# Antibody Fv mutations against a Thermoprotei HEPN domain-containing protein

The target was a HEPN domain-containing protein from Thermoprotei: MELISKGEESFELAKMSMEKGVYWLVCFLSHQSVELVAKGKLYIKAGSFPFTHNICTLIRLLGNPSQEVLDACEFLNPHYTASRYSQMDYYSKNTAELCMRNAEVILSWLKTL

The starting Fv, with VH and VL each numbered sequentially, was: VH: QVQLLESGAVLARPGTSVKISCKASGFIFIDYPYHWVKQRPGQGLEWIGGNDPNLGIIMYDPKFQGRVTITADTSTSTVFMELSSLRSEDTAVYYCARPDDVLLAYWGQGTLVTVSS VL: DIQMTQSPSSLSASVGDRVTITCKASQDISFLLSWYQQKPEKAPKSLIYYIKQLADGVPSRFSGSGSGTDYTLTISSLQPEDFATYYCLQNLRPPQTFGGGTKVEIK

Predicted starting complex, target first:
Amino acid sequence: MELISKGEESFELAKMSMEKGVYWLVCFLSHQSVELVAKGKLYIKAGSFPFTHNICTLIRLLGNPSQEVLDACEFLNPHYTASRYSQMDYYSKNTAELCMRNAEVILSWLKTL
Amino acid sequence: QVQLLESGAVLARPGTSVKISCKASGFIFIDYPYHWVKQRPGQGLEWIGGNDPNLGIIMYDPKFQGRVTITADTSTSTVFMELSSLRSEDTAVYYCARPDDVLLAYWGQGTLVTVSS
Amino acid sequence: DIQMTQSPSSLSASVGDRVTITCKASQDISFLLSWYQQKPEKAPKSLIYYIKQLADGVPSRFSGSGSGTDYTLTISSLQPEDFATYYCLQNLRPPQTFGGGTKVEIK
């Protein structure tokens, strides 16, 4: 099982969803990309990971993230649930761009580990 | 309201199997992982395993690996735990639990399994 | 596996007493420590997660502290409904592991 590659694929799918204008899915896949990459890194490092979808918990276990990374994970955390259950017009293009940008901040940090 | 409803008490003979269900309601089933916890009479709590239906990941305590099987049915919002080759020390209450984050915030009422020779 | 050693195994206390329960992990569990309360014939009830974060509806007389391997649950002024068995749980690594429990009894 290759959680890191699944996470990277999820981010590529987020980019495609942006092009298609499916903005709630951009945010969901952005969150899932970070979660999967972080869990994969934890598994390599420690042989396991906690059963949670809280990406801030995952990144804190991996190292000492900067405030920028912590702000990014706090932005993304709610979108695991909210993106799938919000009314369709709640998610704008601007919100989707923020989701992707915050995911990129975290993914870049995860690569330095 | 969040509820986890477990199947009823079971009286079983050694060497047989039991399958316990835990039906979730009041939330979206696939959003959360599920845990199983054992408690022998007068004893403490013991984690058996967990299942994340979103990621398709199942983990077991090695003590139970090979005798326990955790499965899920998304269409019925139900998680199952099957314990095979039952022994007297398997007599216990079995809880399912759903976390809020990492906290086991919601628990089923418990299923008593009694294994008698 | 990470072992969780909880002490004392039981204690007797009066209403109004300050009660302290400790939990020691066999290795560093970072910040993934939670506490549960259980009364006879009932499912456990969550109290605390992330060492010191109170679960919803838990009274402020409950508090948690600690770091690394050493953790403490404190009840600042024991109430009649607090007579129960308390468990710590490490959430860092499966298999997740509970402490052995501390039974708090009325004196």

All structures and binding effects described here came from computer predictions, not from measurements.

## 1. VL R93L

In the starting Fv, which served as the reference, VL Arg93 of CDR-L3 hydrogen-bonded to the backbone of target Ala46. Replacing it with leucine left the design about level by the score. The leucine rested against target Ser48, while VH Asp101 switched a hydrogen bond from target Asn54 to Thr57 and VL Tyr50 stopped packing against that threonine. The arginine's bond appeared dispensable, but the mutation was not kept.

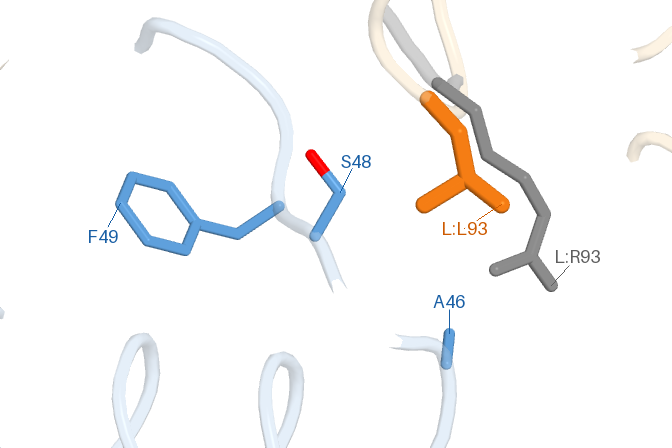
VL R93L near target Ala46, Ser48 and Phe49, with the old side chain gray, the new one orange and target residues blue. In every panel, a dashed line is a polar contact in that particular model; the text follows the consensus of the predictions, so the two can differ.

## 2. VH D101Q

VH Asp101 in CDR-H3 hydrogen-bonded to target Thr52 and Asn54 and also packed against the latter. Glutamine here was expected to reduce affinity greatly. The complex could not be modelled with confidence, so no new contacts could be assigned. The mutation both removed a charge and lengthened the side chain, and either change could have upset these bonds.

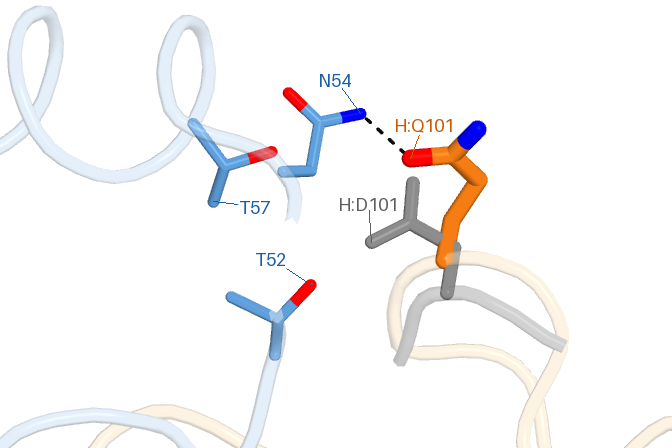
VH D101Q with target Thr52, Asn54 and Thr57.

## 3. VH D31N

In CDR-H1, VH Asp31 formed a salt bridge with target Arg84 and a backbone hydrogen bond to target His53. Its neutral counterpart, asparagine, was expected neither to help nor to hurt, and the reference stayed. The salt bridge disappeared and the backbone bonded to target Tyr80 instead. VH Asn54 also lost its bond to target Gln32, and VH Leu55 its contact with target Lys39. The salt bridge probably contributed little overall, as is common when water competes for both charges.

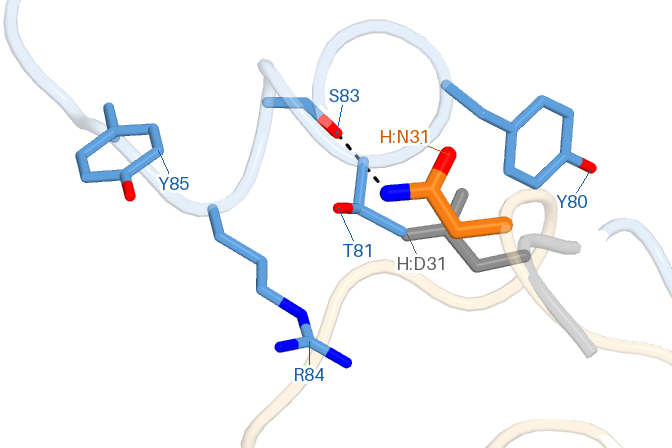
VH D31N with target Tyr80, Thr81, Ser83, Arg84 and Tyr85.

## 4. VH V102P

This design put proline in place of VH Val102, a CDR-H3 residue that lay against target Thr52. It was inferior by the score. The proline made no lasting contact with the target. Neighboring VH Asp101 gained contacts with target Thr52 and the His53 backbone but lost its bond to target Asn54, while VH Leu55 and Met59 left target Leu36 and Phe49, respectively. Proline's restricted backbone may have reshaped the loop and shifted the fit.

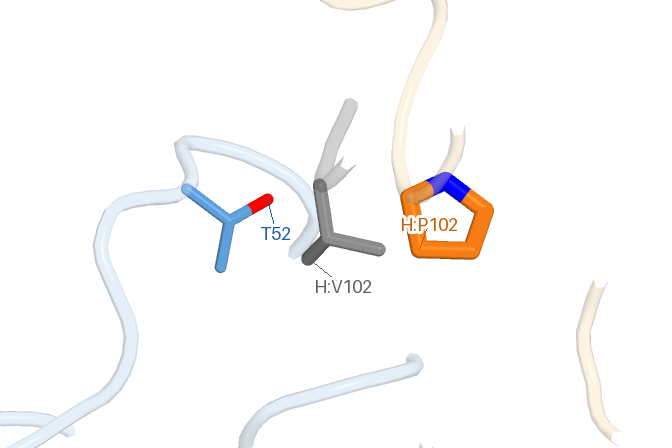
VH V102P beside target Thr52.

## 5. VL L32D

VL Leu32 in CDR-L1 sat against target Pro50, Thr57 and Leu61. Mutation to aspartate was expected to hurt binding. The aspartate held none of these contacts, and losses spread to VL Phe31 on target Leu61, VL Tyr50 packing on target Thr57, and VL Arg93 at target Ala46. This largely nonpolar patch probably offered a carboxylate little in return for giving up water.

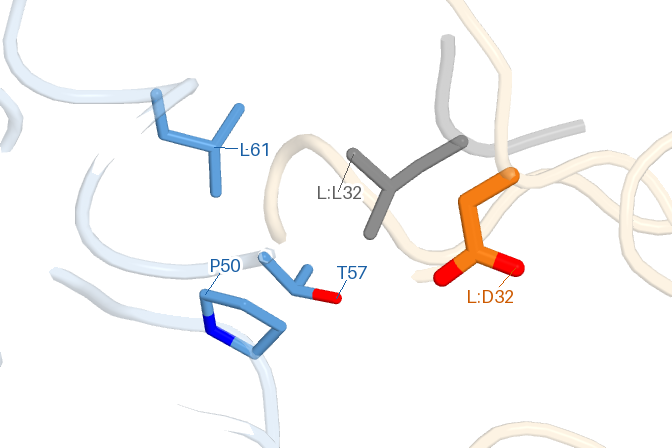
VL L32D with target Pro50, Thr57 and Leu61.

## 6. VH G50K

VH Gly50 of CDR-H2, which only grazed target Phe51, was changed to lysine. By the score, the design was far inferior, and no reliable binding pose emerged. Target Phe51 was already flanked by VH Pro33, His35 and Met59, so a long, charged side chain may have filled space that the ring needed.

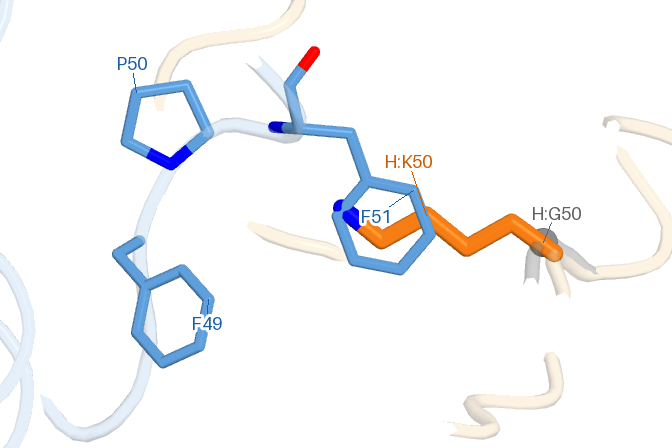
VH G50K overlaid on the reference pose, with target Phe49, Pro50 and Phe51.

## 7. VL Q96E

VL Gln96 in CDR-L3 had no consistent contact with the target. Glutamate at this position was expected to enhance affinity, and the design became the reference. The new side chain merely brushed target Phe51, but the framework residue VH Trp47 now packed against that ring. The effect may have been indirect, through a small adjustment where VH and VL meet. The contacts did not explain why a negative charge was favored.

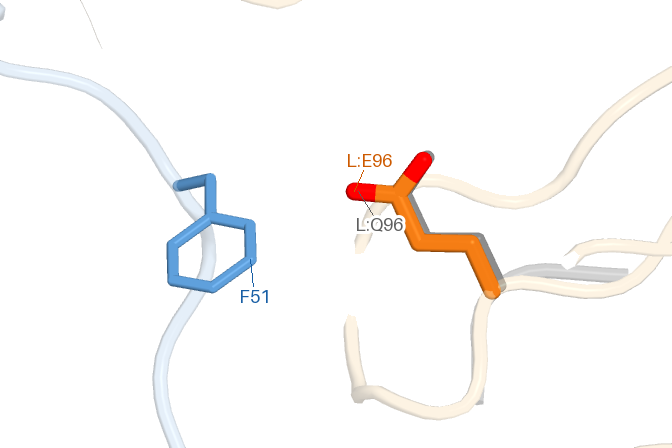
VL Q96E near target Phe51.

## 8. VH N54D

In the new reference, VH Asn54 of CDR-H2 hydrogen-bonded to target Gln32 and Tyr80. Aspartate proved inferior by the score, and only the bond to Tyr80 survived. VH Ile30, Asp31 and Asp52 gained bonds to target Tyr80, Thr81 and His53, respectively, but VH Met59, VH Asp101 and VL Leu32 each lost a contact. Unlike asparagine, a charged aspartate cannot donate a side-chain hydrogen bond. It may also have been unwelcome near target Glu35, which already lay close to VH Asp52.

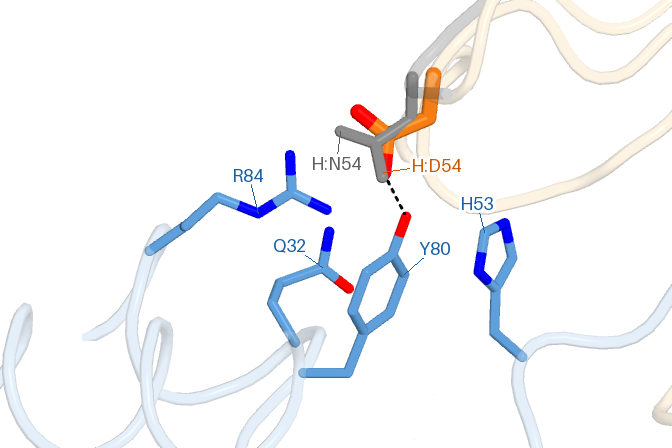
VH N54D with target Gln32, His53, Tyr80 and Arg84.

## 9. VH N54S

Serine was next to replace VH Asn54, the partner of target Gln32 and Tyr80. The mutation was expected to reduce affinity. Serine made neither hydrogen bond and only skimmed target His53 and Tyr80. Although VH Asp52 and Asp101 each found a new bond, Asp101 lost the one to target Asn54, and VH Trp47 and Met59 left target Phe51 and Phe49, respectively. Serine was probably too short to do the asparagine's work.

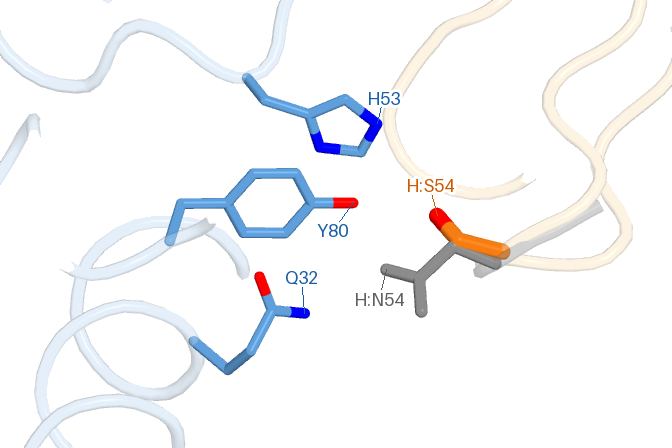
VH N54S with target Gln32, His53 and Tyr80.

## 10. VL N91L

VL Asn91 in CDR-L3 made only glancing contact with target Pro50. A leucine there was expected to hurt. It engaged Pro50 no more closely, and VL Tyr50 lost its packing against target Thr57. The asparagine may have helped position the surrounding loops, though the contacts gave little explanation.

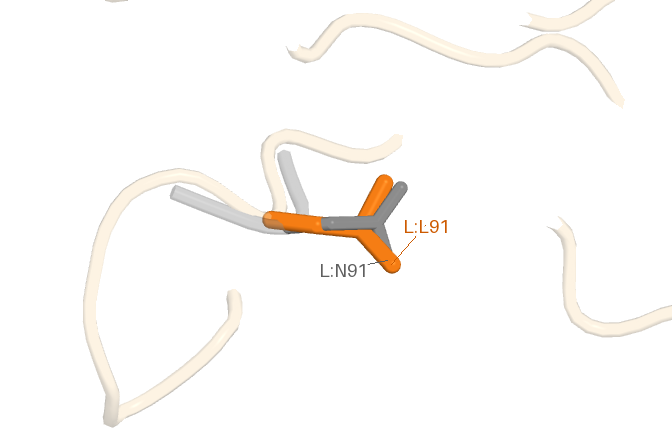
VL N91L, with no target residue near enough to be drawn.

## 11. VH N54R

This design exchanged VH Asn54, with its bonds to target Gln32 and Tyr80, for arginine. Predicted affinity was essentially unchanged, and the mutation was not adopted. Arginine packed against target Phe28 and Tyr80, formed a salt bridge with target Glu35 and hydrogen-bonded to target His53. VH Ile57 gained contact with target Phe51, while VH Ile28 left target Tyr85. The new interactions plausibly made up for the lost bonds, as those of aspartate and serine had not, but a longer set of contacts brought no net gain.

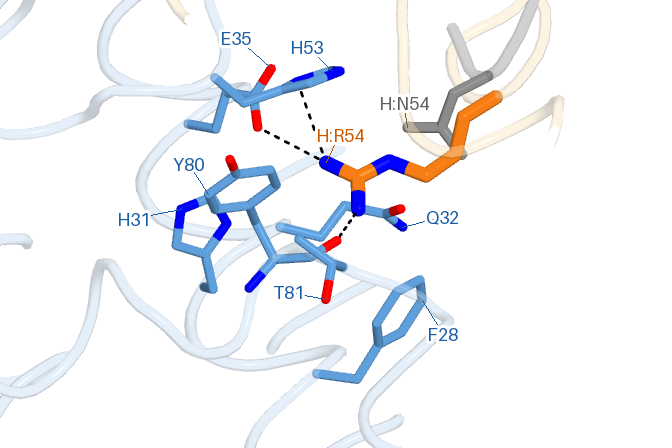
VH N54R with target Phe28, His31, Gln32, Glu35, His53, Tyr80 and Thr81.

## 12. VL E96D

VL Glu96, lightly touching target Phe51, was shortened to aspartate. The resulting design was inferior to the reference by the score. Aspartate had no stable target contact, and both VL Leu32 and VL Tyr50 stopped packing against target Thr57. Since glutamine had the length and aspartate the charge, the position seemed to favor having both.

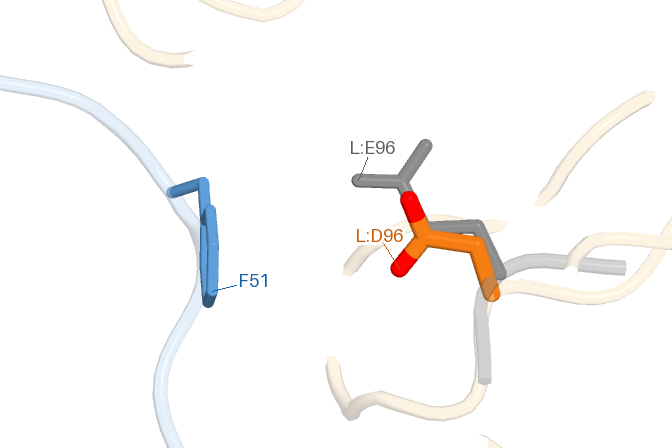
VL E96D near target Phe51.

## 13. VL L32Y

Tyrosine replaced VL Leu32 at its contact with target Pro50, Thr57 and Leu61. A large reduction in affinity was expected, and the prediction yielded no trustworthy arrangement of the complex. The rigid ring may have been too bulky for the space. Together with the aspartate result, this suggested a need for a nonpolar side chain of moderate size.

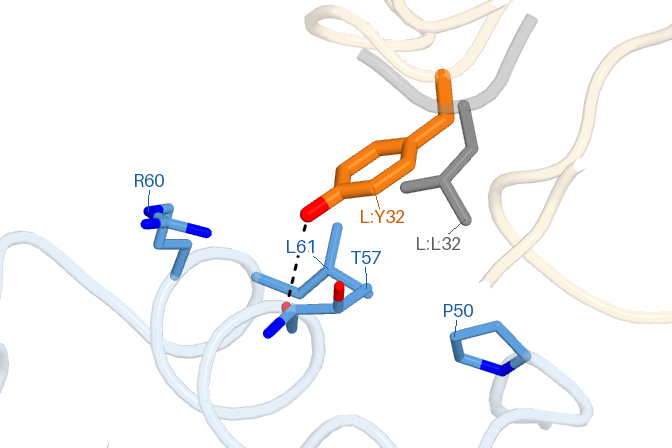
VL L32Y with target Pro50, Thr57, Arg60 and Leu61.

## 14. VL R93M

VL Arg93, which bonded to the backbone of target Ala46, was mutated to methionine. The score did not separate this design from the reference, so arginine stayed. Methionine lay loosely by target Ala46 and Ser48, while VH Trp47 lost contact with target Phe51 and VL Leu32 with target Pro50. As with leucine, the result suggested a tolerant position.

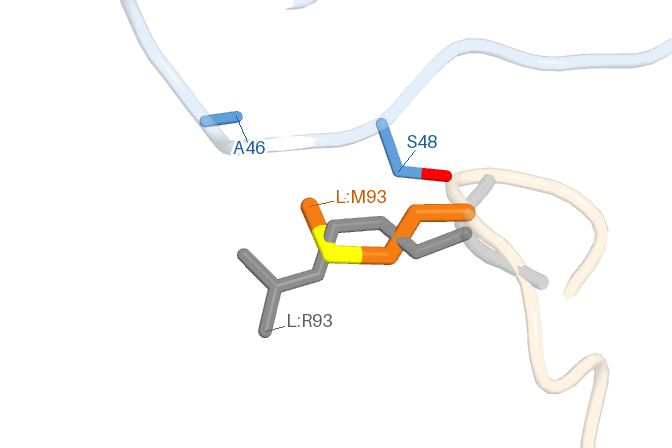
VL R93M with target Ala46 and Ser48.

## 15. VH P99L

VH Pro99 in CDR-H3 made no persistent contact with the target. With leucine in its place, the design was far superior by the score and became the reference, retaining VL Q96E. The leucine packed against target Phe51. VH Pro33 also gained contact with target His53, and VH Asp101 added a backbone hydrogen bond to target Thr52, although VL Leu32 left target Thr57. Leucine probably filled out the hydrophobic pocket around Phe51, and removing proline may have let the loop settle closer.

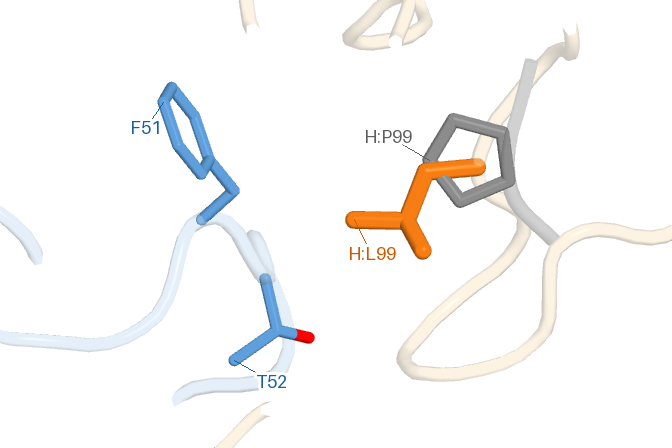
VH P99L with target Phe51 and Thr52.

## 16. VH D101E

VH Asp101 now bonded to target Thr52 through both backbone and side chain, and it bonded to and packed against target Asn54. Lengthening it to glutamate was expected to hurt severely. The backbone bond and the bond to Asn54 remained, but the side-chain bond to Thr52 and the packing were lost, as was the contact between VH Val102 and target Thr52. Glutamine and glutamate are both one carbon longer than aspartate, so their shared outcome pointed to length as the likely constraint.

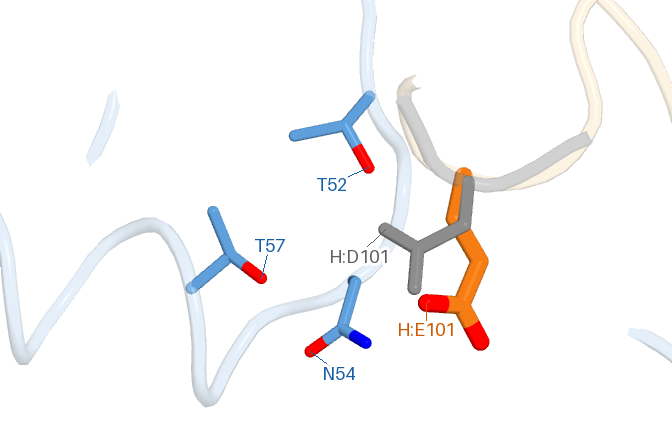
VH D101E with target Thr52, Asn54 and Thr57.

## 17. VL S30K

VL Ser30 in CDR-L1 just reached target Leu61. Lysine was expected to make little difference to affinity and was not carried forward. It packed against Leu61, but this added contact, probably at the rim of the interface, seemed to be worth little.

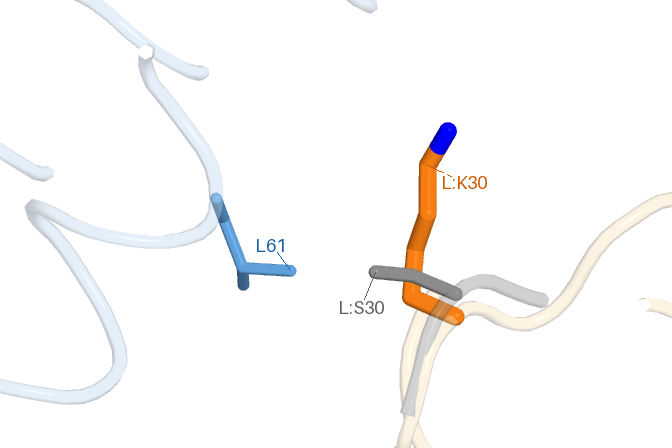
VL S30K beside target Leu61.

## The final design and what the predictions favored

The best design was design 15, which carried VL Q96E and VH P99L. It was far superior to the starting Fv by the score, and its interface was predicted with confidence.

Its sequences were: VH: QVQLLESGAVLARPGTSVKISCKASGFIFIDYPYHWVKQRPGQGLEWIGGNDPNLGIIMYDPKFQGRVTITADTSTSTVFMELSSLRSEDTAVYYCARLDDVLLAYWGQGTLVTVSS VL: DIQMTQSPSSLSASVGDRVTITCKASQDISFLLSWYQQKPEKAPKSLIYYIKQLADGVPSRFSGSGSGTDYTLTISSLQPEDFATYYCLQNLRPPETFGGGTKVEIK

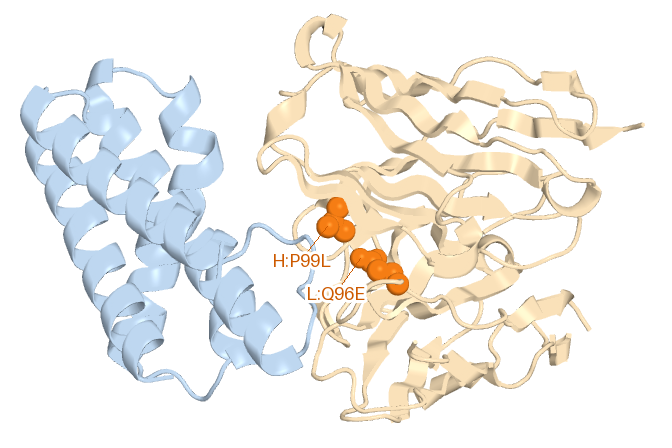
The final complex, with the target pale blue, the Fv pale orange and the side chains that differ from the start as orange spheres.

The predictions favored, above all, a close-fitting pocket for target Phe51. VH Pro33, His35, Trp47, Asp52, Met59 and Leu99 surrounded that ring, and both retained mutations added packing against it. Leucine was preferred to proline at VH 99, glycine to lysine at VH 50, and glutamate to glutamine or aspartate at VL 96.

Beside this pocket, target Thr52 and Asn54 were best served by the short aspartate at VH 101, supported by VH Val102. The patch formed by target Pro50, Thr57 and Leu61 favored a medium aliphatic residue at VL 32, with VL Phe31 and Tyr50 alongside. Near target Gln32, Glu35 and Tyr80, VH 54 suited a hydrogen-bond donor with enough reach, either asparagine or arginine. VH 31, VL 30 and VL 93 tolerated the mutations tried without benefiting from them.

The predictions argued against longer side chains at VH 101, proline at VH 102, lysine at VH 50, an acid or a bulky ring at VL 32, aspartate or serine at VH 54, and leucine at VL 91. They favored filling the space around target Phe51 while preserving the hydrogen bonds next to it.